# Changing a nanobody against a BrnT family toxin

The target is a BrnT family toxin from Cyanophyceae.

Target sequence: MELAFEWDKQKAKINQRKHNISFEEASTVFDDPLAVNFDDPDHSTGENRYLIIGLSDQGKFLFVSYTDRDHKIRLISARLVTPKERRYYERENPR

Starting nanobody, numbered sequentially along the chain: QVKLEESGGGSVQTGGSLRLTCAASGRIGSNYVMGWFRQAPGKEREFVSGIVRGGGLTGYADSVKGRFTISRDNAKNTVDLQMNSLKPEDTAIYYCAAYTFGKMNRNDVPQAYWGQGTQVTVSS

Folding the sequences together gives this model.
């Protein structure tokens, strides 16, 4: 069974309007073998939140916030990385 | 090259416990799952459990939920599977694997790294 994604439709609309990134595209970052996946330490309320920086299937570098819920990945937000965040991806994947 | 080595297999009675360890040599990226698959005689290989190297998200097959616990030790570059309340149907060769996060929970993980396997036998 493939990894399943879910999201709040209203949050996806807000994200698309604000960042011009669909959650459909954001989900493709999870197939990037060079993506950097890590904990989001700013969330400590019993819900584990995670961050992934990676390439989408459209070649964009995305910063994606997500959590797990009922064995699905719940997408929370997605945007283009900043230059600092892109350098972090490159540092974790040196030539 | 990434190489995976399993240890901890063996024979136990129904209701017993075993702990499997998978040690990786070489770097595995943070968007990889390290996990366990098993193959019983006459059956296809199936997913058992996995943990994402970055972030610590875990997955379990329904047949093992509540009985098996996966954990990792990044300093030792290992992943452990604690298997409790073992049943005869858990008898199989258990394989460690590493694959990209997008393939988590799948039985089919092309381009995965694989260990050689370790036998687990649970007697009545």
């Amino acid at each position: 069974m493939e990894l399943a994604f879910e999201w709040d439709k209203q949050k996806a609309k807000i994200n698309q309007r604000k960042h011009n990134i669909s959650f459909e595209e954001a989900s493709t970052v999870f197939d990037d073998p060079l993506a950097v996946n890590f904990d989001d330490p700013d969330h400590s309320t019993g819900e584990n939140r995670y961050l992934i920086i990676g390439l989408s299937d459209q070649g964009k570098f995305l910063f994606v916030s997500y959590t797990d819920r009922d064995h699905k990945i719940r997408l929370i937000s997605a945007r283009l990385v900043t230059p600092k965040e892109r350098r972090y991806y490159e540092r974790e994947n040196p030539r | 090259q990434v190489k995976l080595e399993e240890s901890g297999g063996g024979s136990v009675q129904t209701g017993g416990s075993l702990r499997l360890t998978c040690a990786a040599s070489g770097r595995i990226g943070s968007n990889y799952v390290m996990g366990w698959f098993r193959q019983a005689p006459g059956k296809e290989r199936e997913f058992v459990s996995g943990i994402v190297r970055g972030g610590g998200l875990t997955g379990y097959a329904d047949s093992v939920k509540g009985r098996f616990t996966i954990s990792r030790d990044n300093a030792k570059n290992t992943v452990d599977l604690q298997m409790n309340s073992l049943k005869p149907e858990d008898t199989a060769i258990y394989y460690c694997a590493a694959y990209t996060f997008g393939k988590m929970n799948r039985n089919d993980v092309p381009q995965a790294y694989w260990g050689q396997g370790t036998q687990v036998t649970v007697s009545s």

Every structure here, and every gain or loss in binding, is computed rather than measured.

## Round 1: Gly54→Val + Phe101→Gly

The binder's Gly54, in CDR2, grazes target Asn37 and Phe38, while Phe101, in CDR3, nestles among target Leu3, Phe30, Asn37, Tyr66 and Ile73. With valine and glycine in their places, predicted binding is greatly reduced. No reliable pose emerges. Taking a ring out of a mostly hydrophobic pocket is a likely cost, though the valine may contribute. The starting sequence remains the working design.

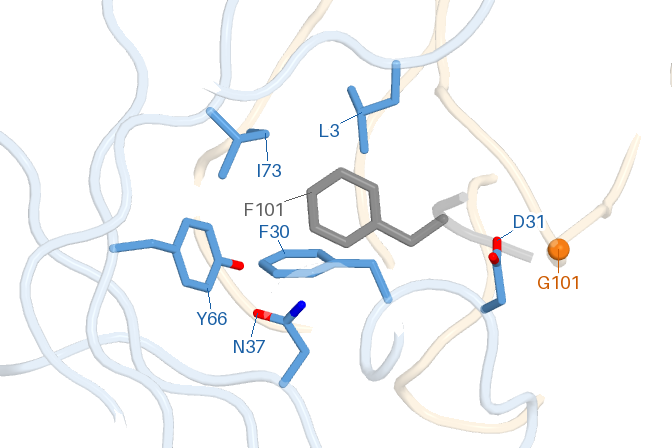
Phe101→Gly overlaid on the earlier pose, with the old side chain gray, the new residue orange, and target Leu3, Phe30, Tyr66 and Ile73 blue. Only one of the repeated predictions is pictured each time, with dashes for its possible hydrogen bonds; the discussion ignores those that don't recur across predictions.

## Round 2: Gly55→Ile

Isoleucine replaces CDR2's Gly55, which lies just within reach of target Asn37, Phe38, Asp39 and Tyr50. The variant ranks worse and is dropped. The model cannot place it with confidence, so contacts offer no explanation; isoleucine may fit awkwardly against these target strands.

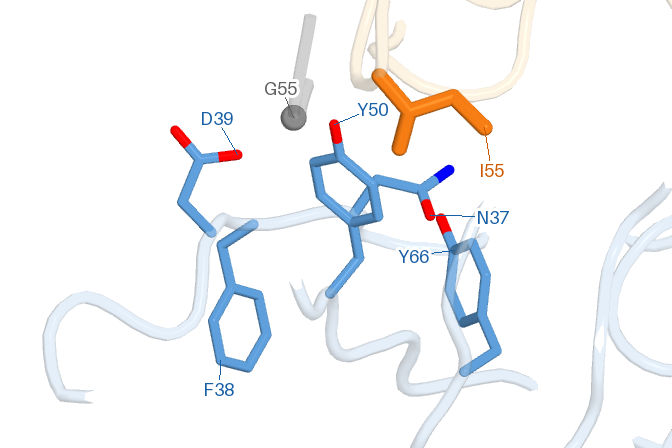
Gly55→Ile beside target Asn37, Phe38, Asp39 and Tyr50.

## Round 3: Ser30→Tyr + Gly55→Asn

Ser30, in CDR1, rests against target Asn37 and hydrogen-bonds to its backbone, and the binder's Gly55 skims the same strand. This pair is predicted to impair binding severely and is not kept. The pose becomes uncertain. Tyrosine probably cannot reproduce serine's short-range hydrogen bond, but its effect cannot be separated from the asparagine's.

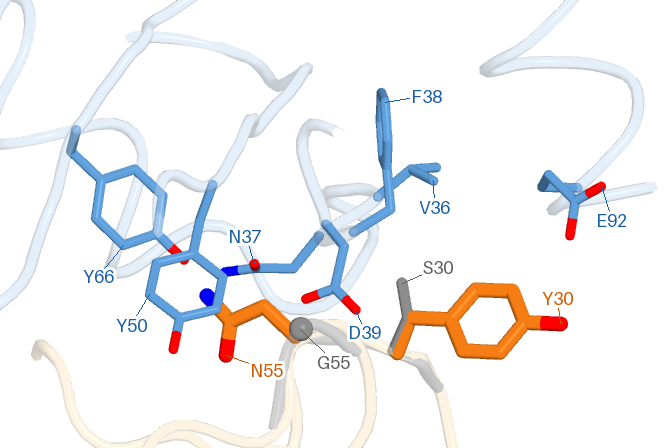
Ser30→Tyr + Gly55→Asn overlaid on the earlier pose, near target Asn37, Phe38 and Tyr50.

## Round 4: Gly55→Val + Phe101→Ala

Valine goes in at the binder's Gly55, loosely adjacent to target Asn37, Phe38, Asp39 and Tyr50, while alanine replaces the Phe101 ring in the pocket around target Phe30. By the model, the result is far less likely to bind, and the working design stands. There is no dependable pose to inspect, but a methyl group would plausibly leave most of that pocket empty.

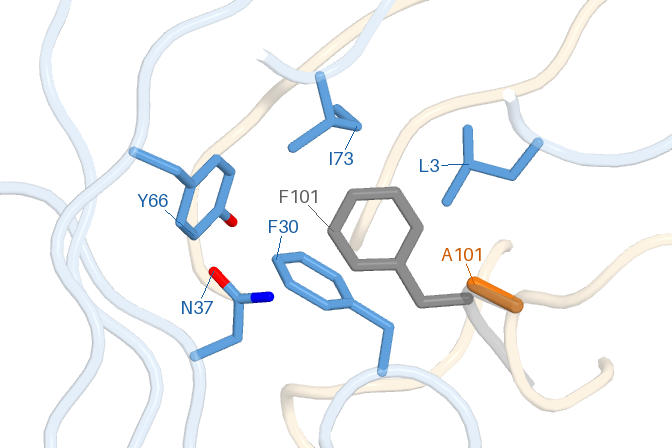
Phe101→Ala overlaid on the earlier pose, among target Leu3, Phe30, Tyr66 and Ile73.

## Round 5: Leu57→Val

Leu57, in CDR2, leans on target Asp68. Shortening it to valine greatly improves predicted binding, and this becomes the working design. Val57 keeps the contact with target Asp68 and adds one with Tyr50. Valine branches closer to the backbone than leucine does, which probably puts a methyl group where the aromatic ring can meet it.

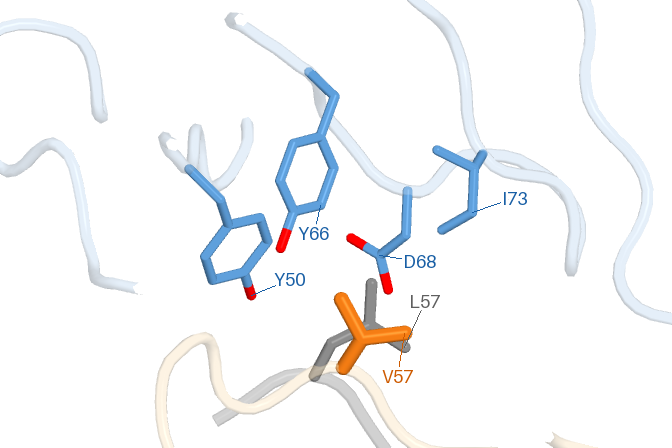
Leu57→Val with target Tyr50, Tyr66, Asp68 and Ile73.

## Round 6: Gly54→His + Gly55→Phe

Two CDR2 glycines receive rings. Both lightly touch target Asn37 and Phe38, and the second also approaches target Asp39 and Tyr50. The variant ranks far worse and is set aside. No convincing complex is predicted, perhaps because the rings crowd the target strand or the loop needs glycine's backbone freedom.

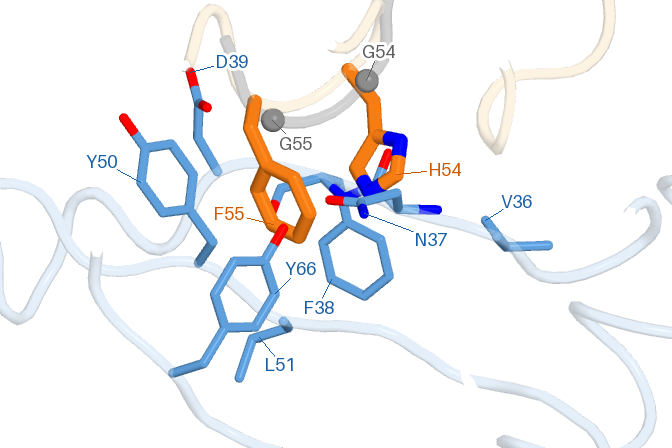
Gly54→His + Gly55→Phe overlaid on the earlier pose, against target Asn37, Phe38, Asp39 and Tyr50.

## Round 7: Tyr32→Leu + Gly54→Asn

Tyr32, in CDR1, lies against target Pro33, and the binder's Gly54 brushes target Asn37 and Phe38. Changing both is expected to reduce affinity sharply, so neither change stays. The model finds no trustworthy placement. Lost ring-to-proline packing and a strained CDR2 loop are both possible causes.

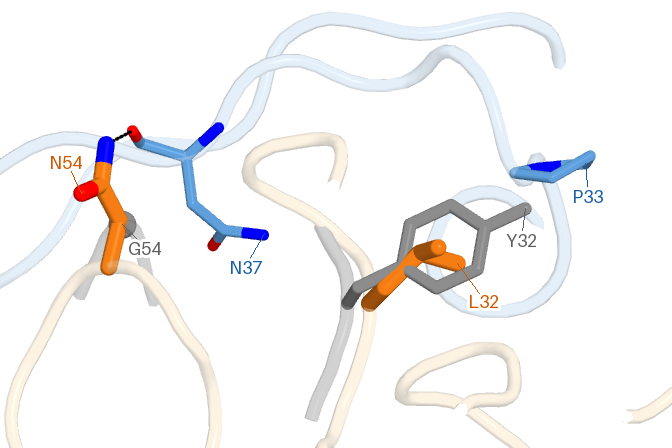
Tyr32→Leu + Gly54→Asn near target Pro33 and Asn37.

## Round 8: Gly54→Ser + Gly55→Arg

Serine and arginine replace the CDR2 glycines that skirt the target's Asn37–Asp39 strand and Tyr50. Predicted binding falls steeply, and the pair is discarded. Although target Asp39 might seem a natural partner for arginine, there is no reliable pose to support a salt bridge. Crowding or an altered loop shape could again be responsible.

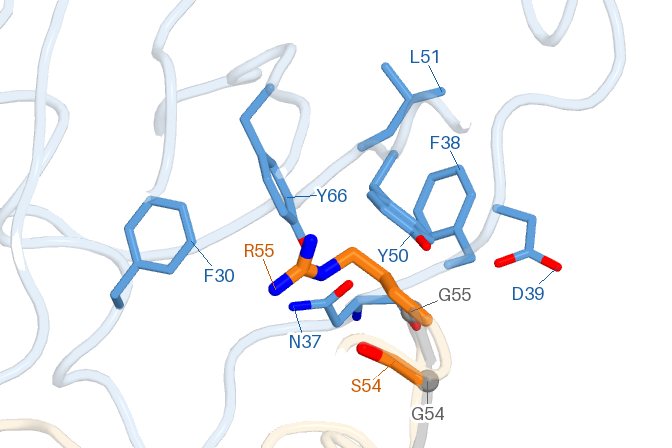
Gly54→Ser + Gly55→Arg overlaid on the earlier pose, by target Asn37, Phe38, Asp39 and Tyr50.

## Round 9: Gly55→Val + Thr100→Ile

The binder's Gly55 has only glancing contact with target Asn37, Phe38, Asp39 and Tyr50, and Thr100, in CDR3, sits on target Pro33. Together the changes are predicted to improve binding, and both join the working design.

Val55 now packs against target Asn37, Phe38 and Tyr50. Ile100 covers target Asp31 as well as Pro33, and the binder's Lys103 gains a salt bridge to that aspartate. Fuller packing is the likely benefit, though neither change can take sole credit. Since valine is acceptable here, round 4 may mainly reflect the loss of Phe101, although binder positions 57 and 100 also differ.

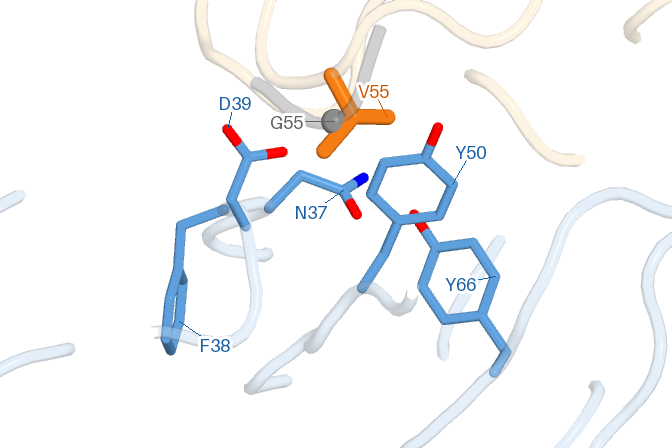
Gly55→Val with target Asn37, Phe38, Asp39 and Tyr50.

## Round 10: Asn31→Thr

Asn31, in CDR1, hydrogen-bonds to the backbone of target Phe30 and Asp32, bonds to target Asn37 and touches target Ala35. With threonine there, the design ranks far worse, so asparagine stays. The pose is no longer well defined. An amide can donate and accept hydrogen bonds in several directions, a network that threonine's shorter side chain probably cannot sustain.

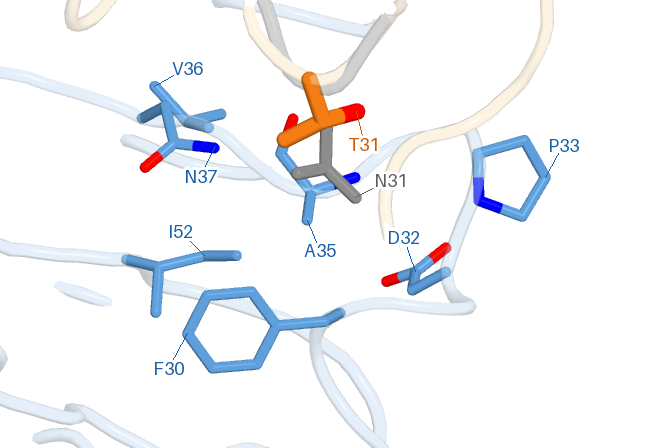
Asn31→Thr overlaid on the earlier pose, among target Phe30, Asp32, Ala35 and Asn37.

## Round 11: Gly102→Leu

Gly102, in CDR3, makes a backbone-to-backbone hydrogen bond with target Phe30. Leucine here is predicted to impair binding greatly and is rejected. Leu102 finds no consistent contact, and the salt bridge from Lys103 to target Asp31 disappears too. The close approach of the two backbones seems to leave no room for a bulky side chain.

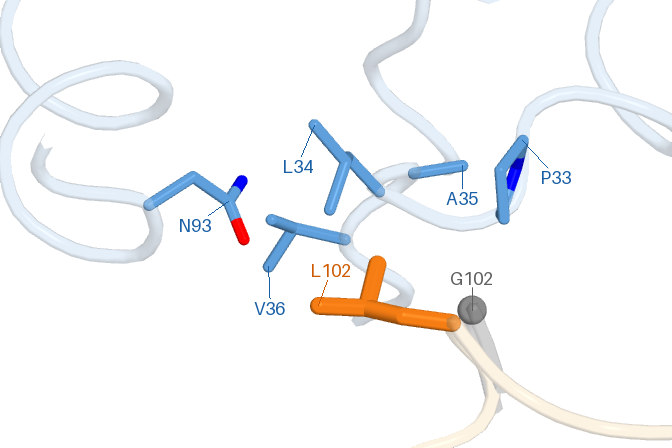
Gly102→Leu, with the old binder overlaid on the new pose, near target Pro33, Leu34, Ala35 and Val36.

## Round 12: Phe101→Leu + Gly102→Tyr

The binder's Phe101 fills the space among target Leu3, Phe30, Tyr66 and Ile73, while its neighbor Gly102 bonds to the target backbone at Phe30. Replacing both makes binding much less likely, by the model, and the working design is retained. No pose is credible. Bulk at binder position 102 could be enough to explain this, but the smaller pocket residue may add to it.

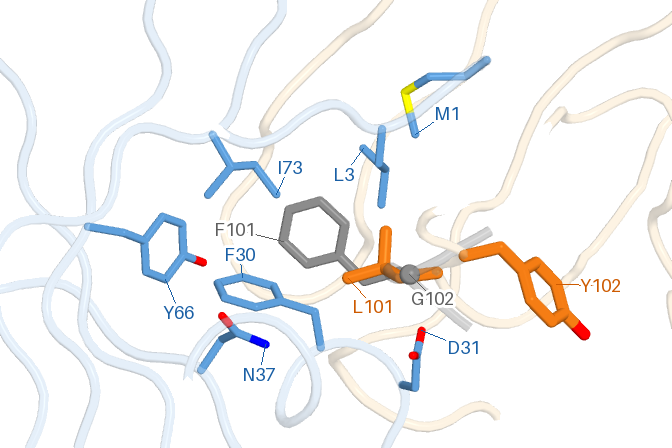
Phe101→Leu + Gly102→Tyr with target Leu3, Phe30, Asp31, Tyr66 and Ile73.

## Round 13: Val55→Ile + Met104→Leu

The binder's Val55 contacts target Asn37, Phe38 and Tyr50, and Met104, in CDR3, just reaches target Glu2 and Leu3. Predicted binding is greatly reduced by the pair, which is dropped. Ile55 keeps valine's partners, while Leu104 has no stable contact. Target Asn37 gains packing from the binder's Phe101 and loses it from Ser30. These small shifts do not explain so large a loss, though isoleucine at 55 also fares poorly alone in round 2.

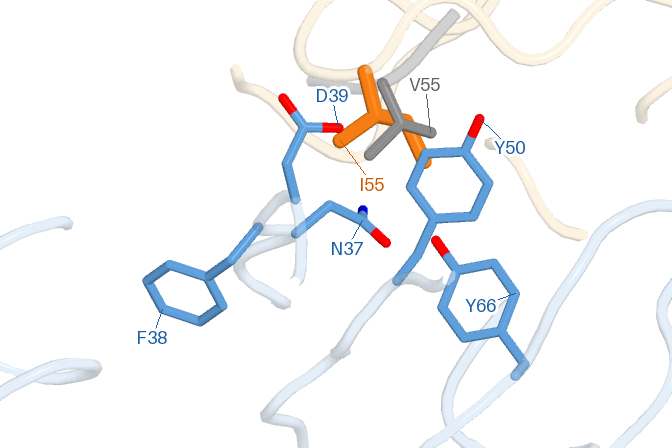
Val55→Ile beside target Asn37, Phe38 and Tyr50.

## Round 14: Val57→Leu + Phe101→Leu

Leucines replace the binder's Val57, which touches target Tyr50 and Asp68, and its Phe101, which touches target Leu3, Phe30, Tyr66 and Ile73. The variant ranks far worse and goes no further. Leu57 loses target Tyr50, and Leu101 loses target Tyr66 and Ile73. Both losses probably matter, since one undoes round 5 and the other leaves the pocket underfilled.

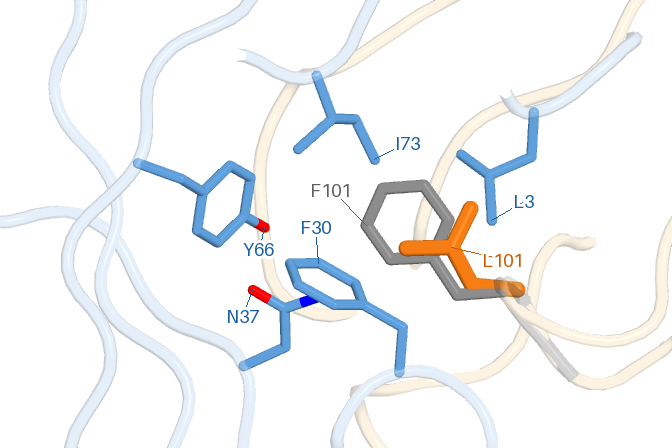
Phe101→Leu among target Leu3, Phe30, Tyr66 and Ile73.

## Round 15: Lys103→Leu + Asn105→Tyr

In CDR3, Lys103 forms the salt bridge with target Asp31, and Asn105 makes marginal contact with target Glu2 and Leu3. The two changes are expected to enhance affinity and enter the working design.

Leu103 has no persistent partner, but Tyr105 spreads across target Met1, Glu2, Leu3 and His71. The binder's Met104 also gains a backbone-to-backbone hydrogen bond with target Leu3. A closer fit along the target's N-terminus appears to outweigh the lost salt bridge, although the tyrosine is not tested alone.

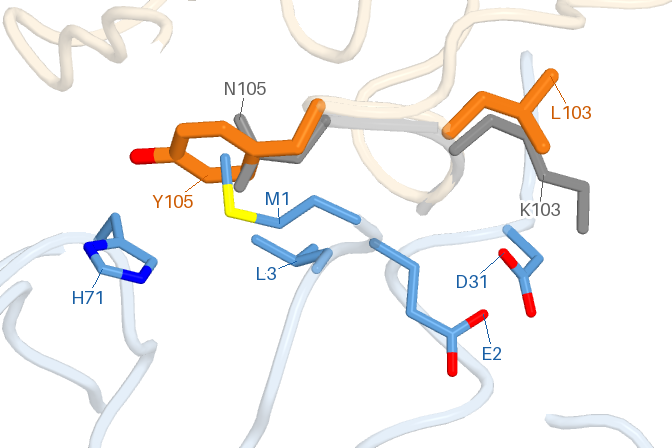
Lys103→Leu + Asn105→Tyr with target Met1, Glu2, Leu3, Asp31 and His71.

## Round 16: Gly56→Val + Arg106→Lys

Gly56, in CDR2, grazes target Tyr50. Arg106, in CDR3, lies against target Glu2 and shares a backbone hydrogen bond with target Met1. Predicted binding is reduced, and both original residues stay. Val56 does settle against target Tyr50, but Lys106 keeps only the Glu2 contact. The binder's Met104 also loses its bond to target Leu3, and Tyr105 its contact with target Glu2. Loosening this stretch probably costs more than the new packing returns.

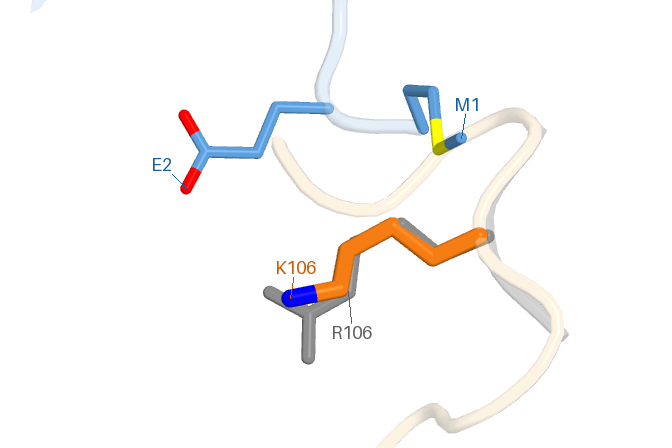
Arg106→Lys beside target Met1 and Glu2.

## Round 17: Val57→Leu + Phe101→Leu

The two leucines are now tried with Leu103 and Tyr105 present in the binder. Val57 starts against target Tyr50 and Asp68, and Phe101 among target Leu3, Phe30, Tyr66 and Ile73. Expected affinity drops sharply, and the pair is discarded. Leu57 retains only target Asp68, and Leu101 only target Phe30. The binder's Ser30 gains a hydrogen bond to the backbone of target Ala35, but Met104 loses its bond to target Leu3 and Arg106 its packing against target Glu2. The added CDR3 contacts apparently cannot compensate for poorer packing at these two sites.

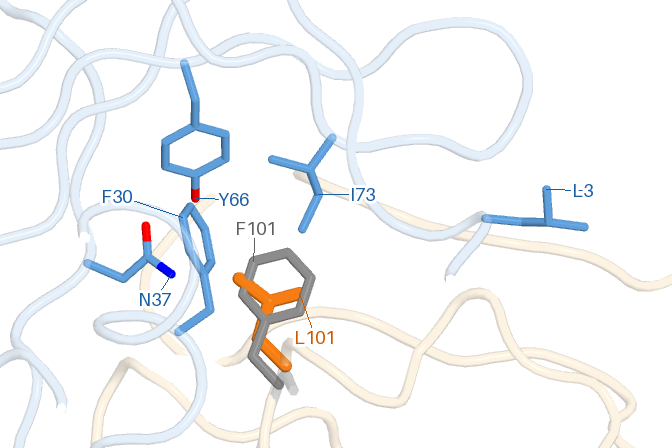
Phe101→Leu with target Leu3, Phe30, Asn37, Tyr66 and Ile73.

## Round 18: Tyr32→Leu

The binder's Tyr32, resting on target Pro33, is changed on its own. The variant ranks worse, so tyrosine is kept. Leu32 makes no lasting contact, and the binder's Ser30 stops packing against target Asn37. A flat aromatic face probably suits the proline ring better and may help hold CDR1 in place.

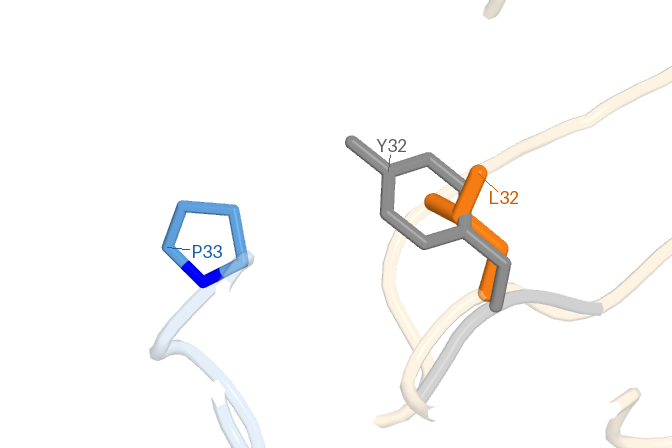
Tyr32→Leu next to target Pro33.

## The final design and what the target wants

The best design is that of round 15, carrying Gly55→Val + Leu57→Val + Thr100→Ile + Lys103→Leu + Asn105→Tyr. It ranks far better than the start, and its interface is confidently predicted.

Final sequence: QVKLEESGGGSVQTGGSLRLTCAASGRIGSNYVMGWFRQAPGKEREFVSGIVRGVGVTGYADSVKGRFTISRDNAKNTVDLQMNSLKPEDTAIYYCAAYIFGLMYRNDVPQAYWGQGTQVTVSS

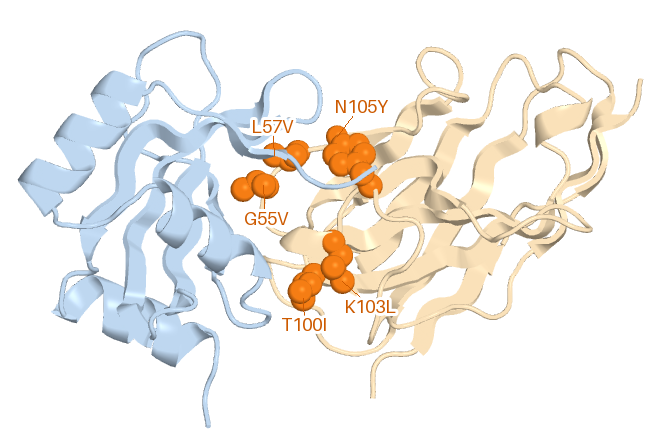
The final complex, with the target pale blue, the binder pale orange and side chains that differ from the start as orange spheres.

In CDR3, the predictions favor phenylalanine at 101, filling the pocket of target Leu3, Phe30, Tyr66 and Ile73, and glycine at 102, letting the backbones meet. They also favor designs with Ile100 over target Asp31 and Pro33, and with Tyr105 along the target's N-terminus, flanked by backbone hydrogen bonds from the binder's Met104 and Arg106. The salt bridge to target Asp31 appears dispensable in that setting.

In CDR1, they favor the amide of Asn31 for its hydrogen bonds and the ring of Tyr32 against target Pro33. Ser30 bonds to the backbone of target Asn37, and Arg27 keeps a salt bridge to target Glu92, though that arginine is never varied. In CDR2, compact valines at 55 and 57 suit the surface around target Tyr50.

The predictions argue against shrinking the binder's Phe101, adding bulk at 102, or going larger than valine at 55 or 57. Gly54 is best left alone, with the caveat that it is only ever changed alongside another residue.